# Side-chain swaps in a minibinder for a SpoU-type methyltransferase

Target, a bacterial tRNA/rRNA methyltransferase SpoU type domain-containing protein: MRETTFQVKSHDSPLSPEEFRKLPRHPIHVVLDNLRSAFNVGSIVRSADCARVQKVIFCGITAHPPNLKVIKTAMGAMDYVDWEYCPTTVQAVDKLKKEKVKVVGLEVTDASKPFDQVDYPSPIGLVVGNEALGISREVLEMTDEIVQIPMWGFKNSVNVAVAFGVVVFEVVRQYRDAGSLILDPCEKKNL

Starting binder, 85 residues: SKLSPSEEFLVVVSAIIVQFADKIVDIERELGGDEEKARRRAQEKLDEAAEDIRDYAKDVGIDLAPFVPIFIERLAERLAEKRAQ

Predicted structure:
């Protein structure tokens, strides 16, 4: 007989925002290329917090604080991510490339590779694009790699926030497998 | 100082217009054998872009009306440029 209650964990980390900001971050820069939906933006920010990314860069028309929908849909995660706004995505990507960050676009194109067959060295930039228009051609031309999630269904893509979650956690998985960038979970358990 | 709020608005919206124009041409090339379907798909994208631009203008507190002629002209210029390629 199995002895367990399968108790569902219901608590976020007990760390304050100040304590959390002192933790090391995965060297992942998230670039939001003119996203339409504040709900998708908030969902991406929540996943970015969970992956403890370096920074979220809101570009162009992408909703960002103090926009209330983004704050609400992120479920408090806006307090725990570092972020900035950039009027154009080209400017944001250009800065990352000058800092020697490998820039990867998440988009379905004829040049896209399976997301889990690409190496994600440290540091990395992940670009996601407008839900209707995708990543702009100018920005795609600036990327070092373009990846997609292989699809076996009728649709050729999933929701952009879901796609981001899949890819960002593959990046984290690769960092952990390499053994060079293992961050501890956000807890005070080992005091 | 950098760009004024109006200058920044113009830069941001112009980038969306370029991306939208490129998408219209891609739709035309993909669906060129079905002009009516291509036109409907392009109109759907236009409506979505217009909504996004209106929402952005509201968020930043800028009256969109004075910019509409500029944006129409930029859209037409980019479409002509891409169609010539």
């Amino acid at each position: 007989m199995r002895e367990t209650t399968f108790q569902v964990k219901s608590h976020d980390s007990p760390l304050s925002p100040e304590e959390f900001r002192k933790l090391p971050r995965h060297p992942i820069h998230v670039v939001l290329d003119n996203l339409r939906s504040a709900f998708n933006v908030g969902s991406i920010v929540r996943s970015a917090d969970c992956a403890r990314v370096q920074k979220v860069i809101f570009c162009g028309i992408t909703a960002h604080p103090p926009n209330l929908k983004v704050i609400k849909t992120a479920m408090g995660a806006m307090d725990y991510v570092d972020w900035e706004y950039c009027p154009t995505t080209v400017q944001a990507v250009d800065k990352l490339k000058k800092e020697k960050v490998k820039v990867v676009g998440l988009e379905v194109t004829d040049a896209s590779k399976p997301f889990d067959q690409v190496d994600y060295p440290s540091p990395i930039g992940l670009v996601v694009g407008n839900e209707a228009l995708g990543i702009s051609r100018e920005v795609l031309e600036m990327t070092d790699e373009i990846v997609q999630i292989p699809m076996w269904g009728f649709k050729n893509s999933v929701n952009v926030a879901v796609a981001f979650g899949v890819v960002v956690f593959e990046v984290v998985r690769q960092y952990r497998d390499a053994g060079s960038l293992i961050l501890d979970p956000c807890e005070k358990k080992n005091l | 100082s950098k760009l004024s709020p109006s200058e920044e608005f113009l830069v941001v919206v112009s980038a969306i217009i370029v991306q939208f124009a490129d998408k219209i041409v891609d739709i035309e090339r993909e669906l060129g054998g079905d002009e009516e379907k291509a036109r409907r798909r392009a109109q759907e994208k236009l409506d979505e872009a217009a909504e996004d631009i209106r929402d952005y203008a509201k968020d930043v507190g800028i009256d969109l009306a004075p910019f509409v002629p500029i944006f129409i002209e930029r859209l037409a210029e980019r479409l002509a440029e891409k169609r010539a390629q």

The target's site consists mostly of loops, which present hydrophobic Ile61, Pro87 and Leu133 along with polar Asn34 and Arg36. A strand contributes Asp33, and a helix contributes Arg137.

All structures and binding outcomes here are computational estimates, and none has been measured. Each mutant is made from, and compared with, the template, meaning the best design so far.

## Mutant 1

Problem: I'm tempted to drop the mutant with alanine in place of Tyr56. Would I miss a better predicted binder?

Solution: No, drop it; predicted binding declines sharply. Tyr56, on the binder's second helix, rests against target Ile61. Alanine removes the ring, and the binder can no longer be placed reliably on the target.

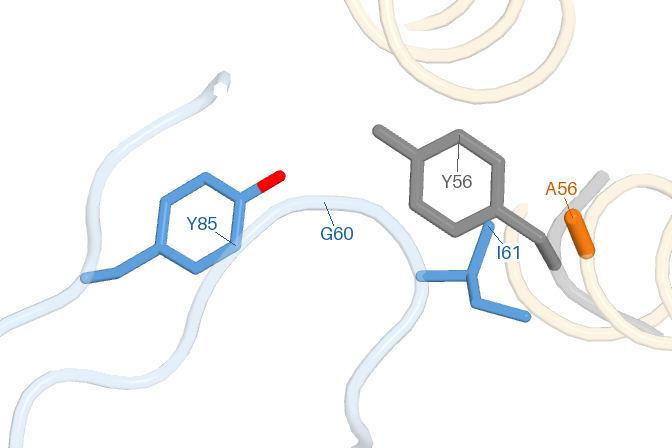
Alanine (orange) in place of binder Tyr56 (gray), with target Gly60, Ile61 and Tyr85 (blue). These views use one predicted model apiece and draw its polar contacts as dashes; the text counts only contacts that most of the models share.

## Mutant 2

Problem: Do tyrosine in place of Glu8 and methionine in place of Lys23 strengthen or weaken the modelled complex?

Solution: They weaken it greatly in the prediction. In the template, these first-helix residues touch target Pro87 and Leu133, respectively. The mutant has no dependable bound structure, and the pairing leaves each swap's share unclear.

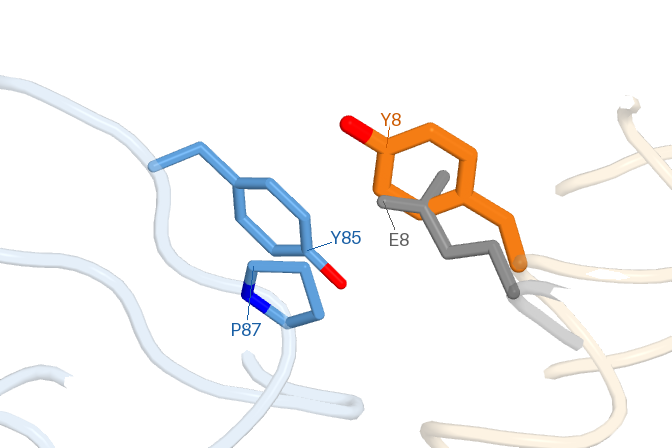
Tyrosine in place of binder Glu8, with target Tyr85 and Pro87.

## Mutant 3

Problem: Explain briefly how phenylalanine in place of Glu8 changes predicted binding.

Solution: It severely erodes predicted binding. This swap alone makes the binder's placement uncertain, suggesting that a bulky ring fits poorly where glutamate meets target Pro87.

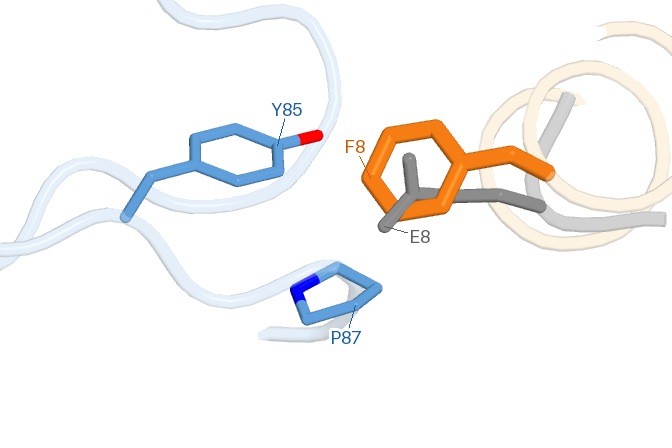
Phenylalanine in place of binder Glu8, with target Tyr85 and Pro87.

## Mutant 4

Problem: True or false: with tyrosine in place of Glu8 and isoleucine in place of Gln19, the binder is expected to outperform the template.

Solution: False, it is expected to underperform badly. Binder Gln19, on the first helix, touches target Leu133 and Ser136 and hydrogen-bonds to the backbone of Gly134. Isoleucine's side chain cannot make that bond, but no trustworthy complex emerges, and the ring at binder position 8 could explain the loss by itself.

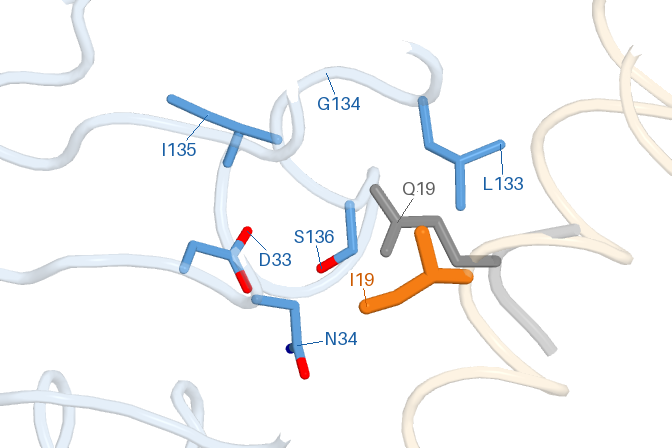
Isoleucine in place of binder Gln19, with target Asp33, Asn34, Leu133, Gly134 and Ser136.

## Mutant 5

Problem: With arginine in place of Glu48, does the modelled binder become less sticky toward the target?

Solution: No, it is predicted to be about equally sticky. Glu48, on the binder's second helix, lies against target Arg36. The swap brings two positive charges together, perhaps tolerated because both side chains are flexible.

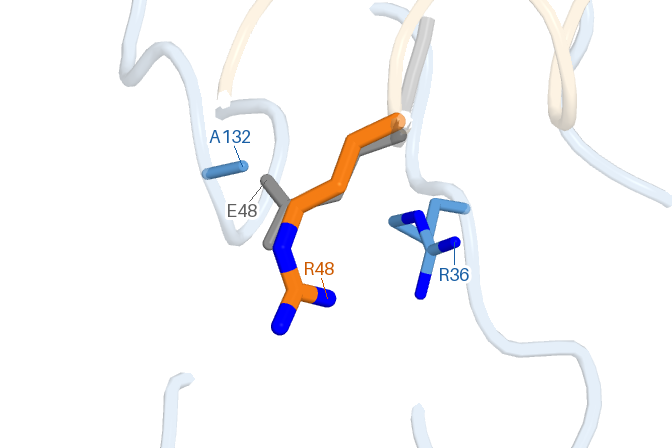
Arginine in place of binder Glu48, with target Arg36 and Ala132.

## Mutant 6

Problem: Weaker or stronger in the prediction: the binder with tyrosine in place of Asp26?

Solution: Neither; predicted binding holds, and the starting design remains the template. The binder's first helix loses Asp26's salt bridge to target Arg137 and Gln19's hydrogen bond to target Gly134. Meanwhile, binder Phe20 settles against target Leu133, which may compensate.

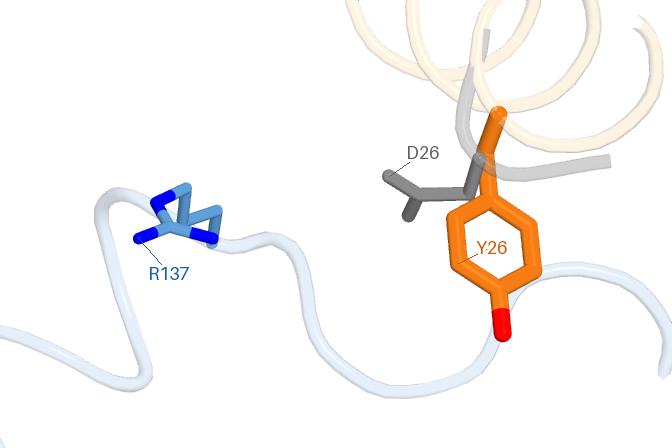
Tyrosine in place of binder Asp26, with target Arg137.

## Mutant 7

Problem: Would skipping arginine in place of Lys82 mean missing a better predicted binder?

Solution: Yes, keep it; it is predicted to bind better and becomes the template. This third-helix position still holds a positive charge near target Arg137, but now nestles against it, as the flat ends of arginines can. Binder Glu48 also gains contact with target Ala132. Whether either contact causes the gain is uncertain.

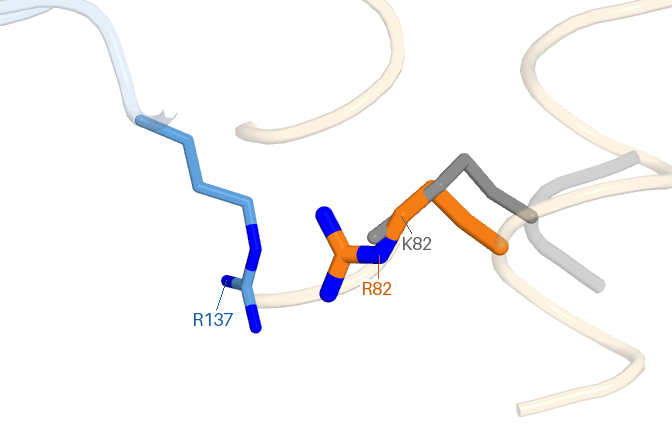
Arginine in place of binder Lys82, with target Arg137.

## Mutant 8

Problem: Does arginine in place of Glu8 strengthen or weaken the modelled complex?

Solution: It weakens the modelled complex. Glutamate's contact with target Pro87 gives way to a glancing touch on target Tyr85. Like the rings tried here, arginine adds bulk and removes a negative charge, and either change could matter.

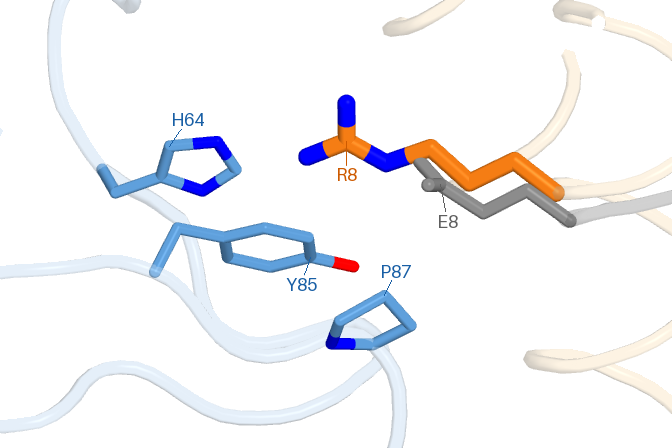
Arginine in place of binder Glu8, with target His64, Tyr85 and Pro87.

## Mutant 9

Problem: How does isoleucine in place of Val12 change computed binding?

Solution: It erodes computed binding. Val12, on the binder's first helix, fits against target Gly60, Ile61 and Pro87. Isoleucine is larger yet loses the Ile61 contact, suggesting that shape counts for more here than added hydrophobic surface.

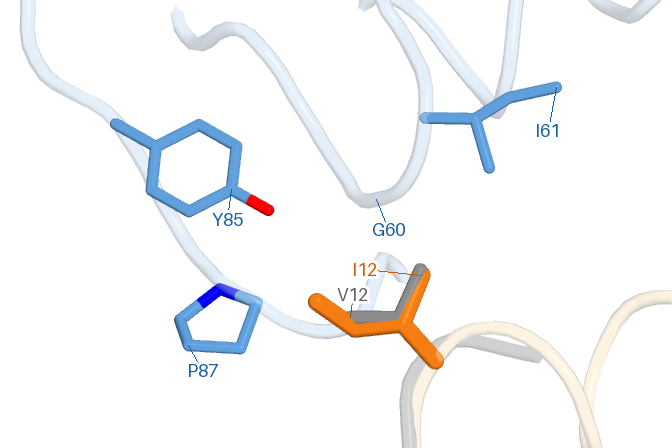
Isoleucine in place of binder Val12, with target Gly60, Ile61, Tyr85 and Pro87.

## Mutant 10

Problem: True or false: the mutant with glutamine in place of Val11 is predicted to outperform the template.

Solution: False, the prediction is roughly a tie, so the template stays. This first-helix valine only grazes target Thr88, whereas glutamine makes fuller contact. Binder Glu48 loses touch with target Ala132, possibly offsetting any benefit.

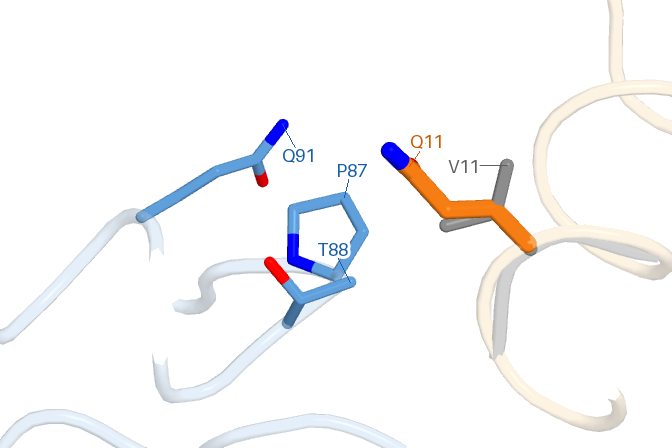
Glutamine in place of binder Val11, with target Pro87, Thr88 and Gln91.

## Mutant 11

Problem: With tryptophan in place of Lys23 and methionine in place of Tyr56, does the modelled binder become less sticky?

Solution: Yes, it is predicted to be far less sticky. The original side chains meet target Leu133 and Ile61, respectively, while the mutant finds no convincing bound position. Mutant 1 makes the lost tyrosine a suspect, but neither swap is tested alone.

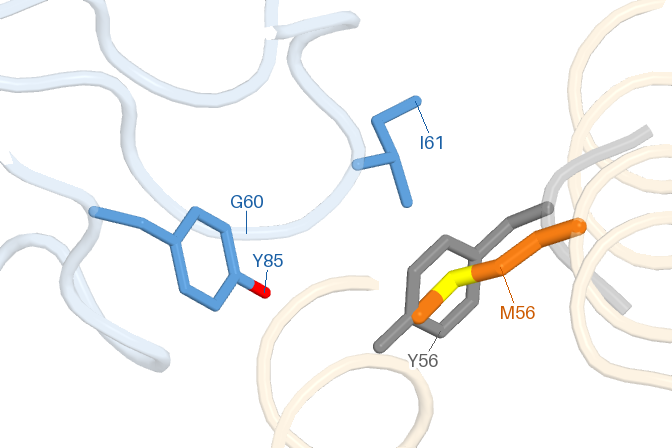
Methionine in place of binder Tyr56, with target Gly60, Ile61 and Tyr85.

## Mutant 12

Problem: Is predicted binding weaker or stronger with isoleucine in place of Arg82?

Solution: Neither; predicted binding is about level, and the template keeps arginine. Isoleucine makes no lasting target contact, giving up both the packing and the like-charge pairing with target Arg137. Those effects may cancel.

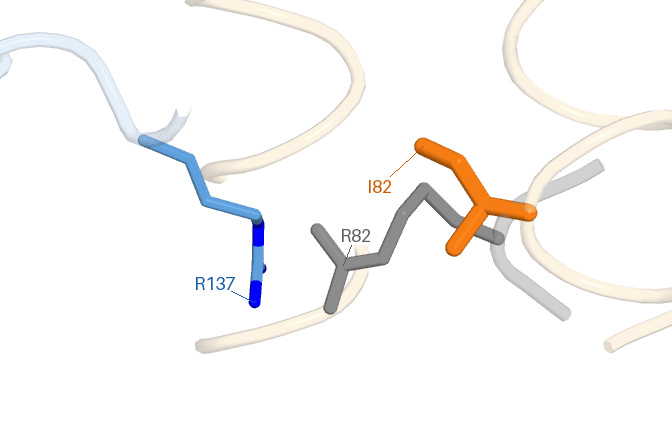
Isoleucine in place of binder Arg82, with target Arg137.

## Mutant 13

Problem: I'm tempted to leave out leucine in place of Tyr56. Would I miss a better predicted binder?

Solution: No, leave it out; predicted binding falls steeply. Leucine only brushes target Ile61, and a new contact between binder Lys45 and target Leu133 does not rescue the mutant. Together with the alanine and methionine mutants, this suggests that the position needs tyrosine's reach or shape.

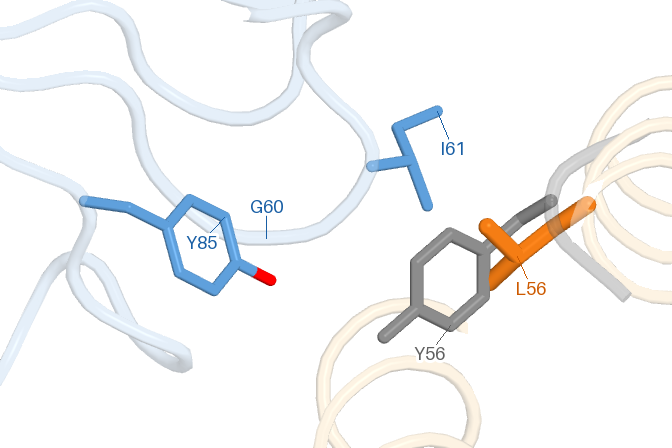
Leucine in place of binder Tyr56, with target Gly60, Ile61 and Tyr85.

## Mutant 14

Problem: Does leucine in place of Phe20 strengthen or weaken the predicted complex?

Solution: It strengthens the predicted complex, and this mutant becomes the template. Both side chains merely skim target Leu133 from the first helix, and binder Glu48 loses contact with target Ala132. The contacts do not explain the gain.

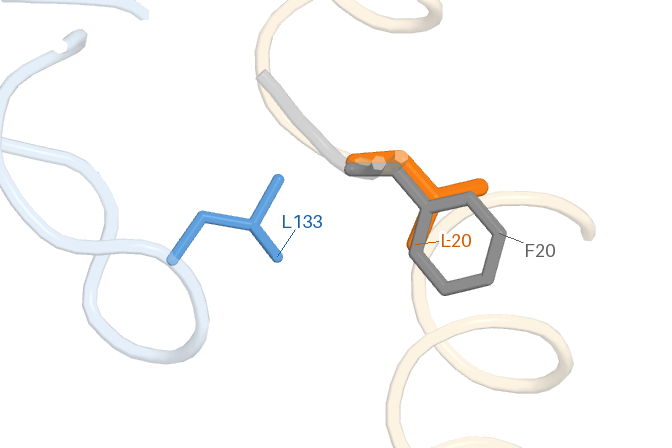
Leucine in place of binder Phe20, with target Leu133.

## Mutant 15

Problem: Explain briefly how threonine in place of Ser4 and alanine in place of Arg82 change expected binding.

Solution: They leave expected binding about as it is, and neither is kept. Binder position 4, in a loop, has no stable target contact either way. Alanine loses touch with target Arg137, but binder Asp22 forms a salt bridge to that residue, perhaps making up the difference.

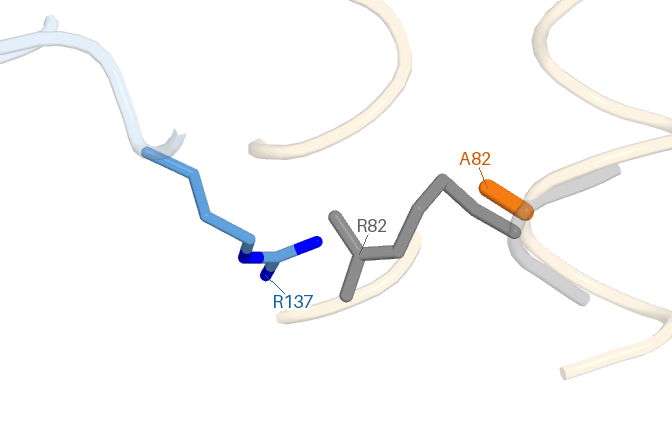
Alanine in place of binder Arg82, with target Arg137.

## Mutant 16

Problem: True or false: with phenylalanine in place of both Ile16 and Glu51, the binder is predicted to outperform the template.

Solution: True, it is predicted to bind better, and both swaps enter the template. On the binder's first helix, Phe16 keeps isoleucine's contacts with target Asn34 and Ile61 and also reaches Leu133. Binder Gln19 gains hydrogen bonds to target Asp33 and Asn34, and binder Leu20 closes against target Leu133. On the second helix, Phe51 gives up glutamate's salt bridge to target Arg36 and makes no persistent target contact. The contacts point toward Phe16, but the swaps cannot be credited separately.

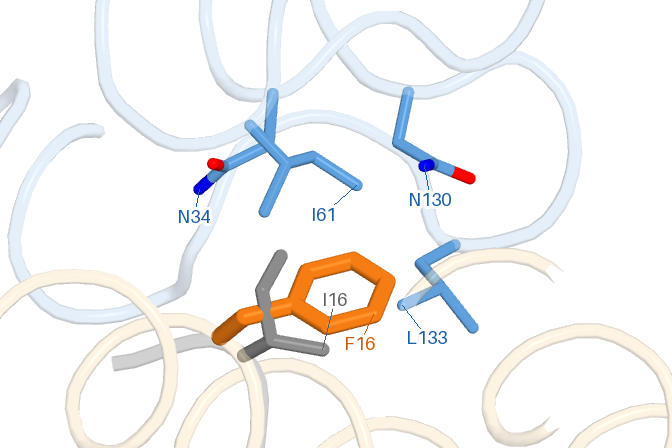
Phenylalanine in place of binder Ile16, with target Asn34, Ile61, Asn130 and Leu133.

## Mutant 17

Problem: With methionine in place of Phe16, does the modelled binder become less sticky?

Solution: Yes, far less sticky by prediction, so phenylalanine stays. Methionine still touches target Ile61 and Leu133 but misses Asn34, and binder Gln19 loses its hydrogen bond to target Asp33. A rigid ring may support this arrangement better than a flexible chain.

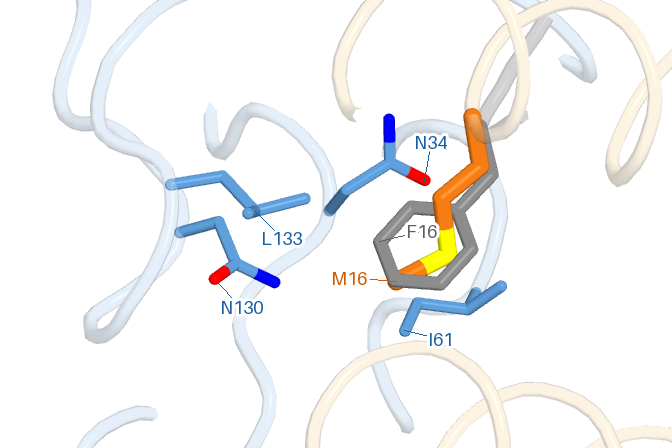
Methionine in place of binder Phe16, with target Asn34, Ile61, Asn130 and Leu133.

## What this target wants

The best design carries Phe16, Leu20, Phe51 and Arg82, and is predicted to bind far better than the start, with a confidently modelled interface.

Its sequence: SKLSPSEEFLVVVSAFIVQLADKIVDIERELGGDEEKARRRAQEKLDEAAFDIRDYAKDVGIDLAPFVPIFIERLAERLAERRAQ

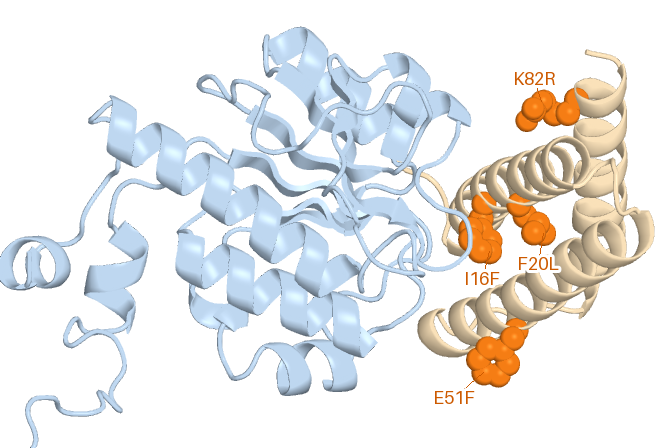
The whole final complex, with the target pale blue, the binder pale orange and side chains that differ from the start as orange spheres.

The predictions favor close-fitting cover for the target's hydrophobic loop residues. On the binder, that means compact Val12 against target Gly60, Ile61 and Pro87, aromatic Tyr56 against target Ile61, and aromatic Phe16 spanning target Asn34, Ile61 and Leu133. Leucine is preferred to phenylalanine at binder position 20.

Polar side chains complete the modelled interface. Binder Glu8 rests on target Pro87, and binder Gln19 hydrogen-bonds to target Asp33, Asn34 and the Gly134 backbone. Binder Lys45 bonds to the backbone of target Ala132, and binder Asp52 forms a salt bridge with target Arg36, though neither is varied. Arginine beats lysine at binder position 82, but isoleucine does about as well as arginine.

The predictions argue against larger side chains at binder positions 8 and 12, smaller nonaromatic ones at 56, and methionine at 16.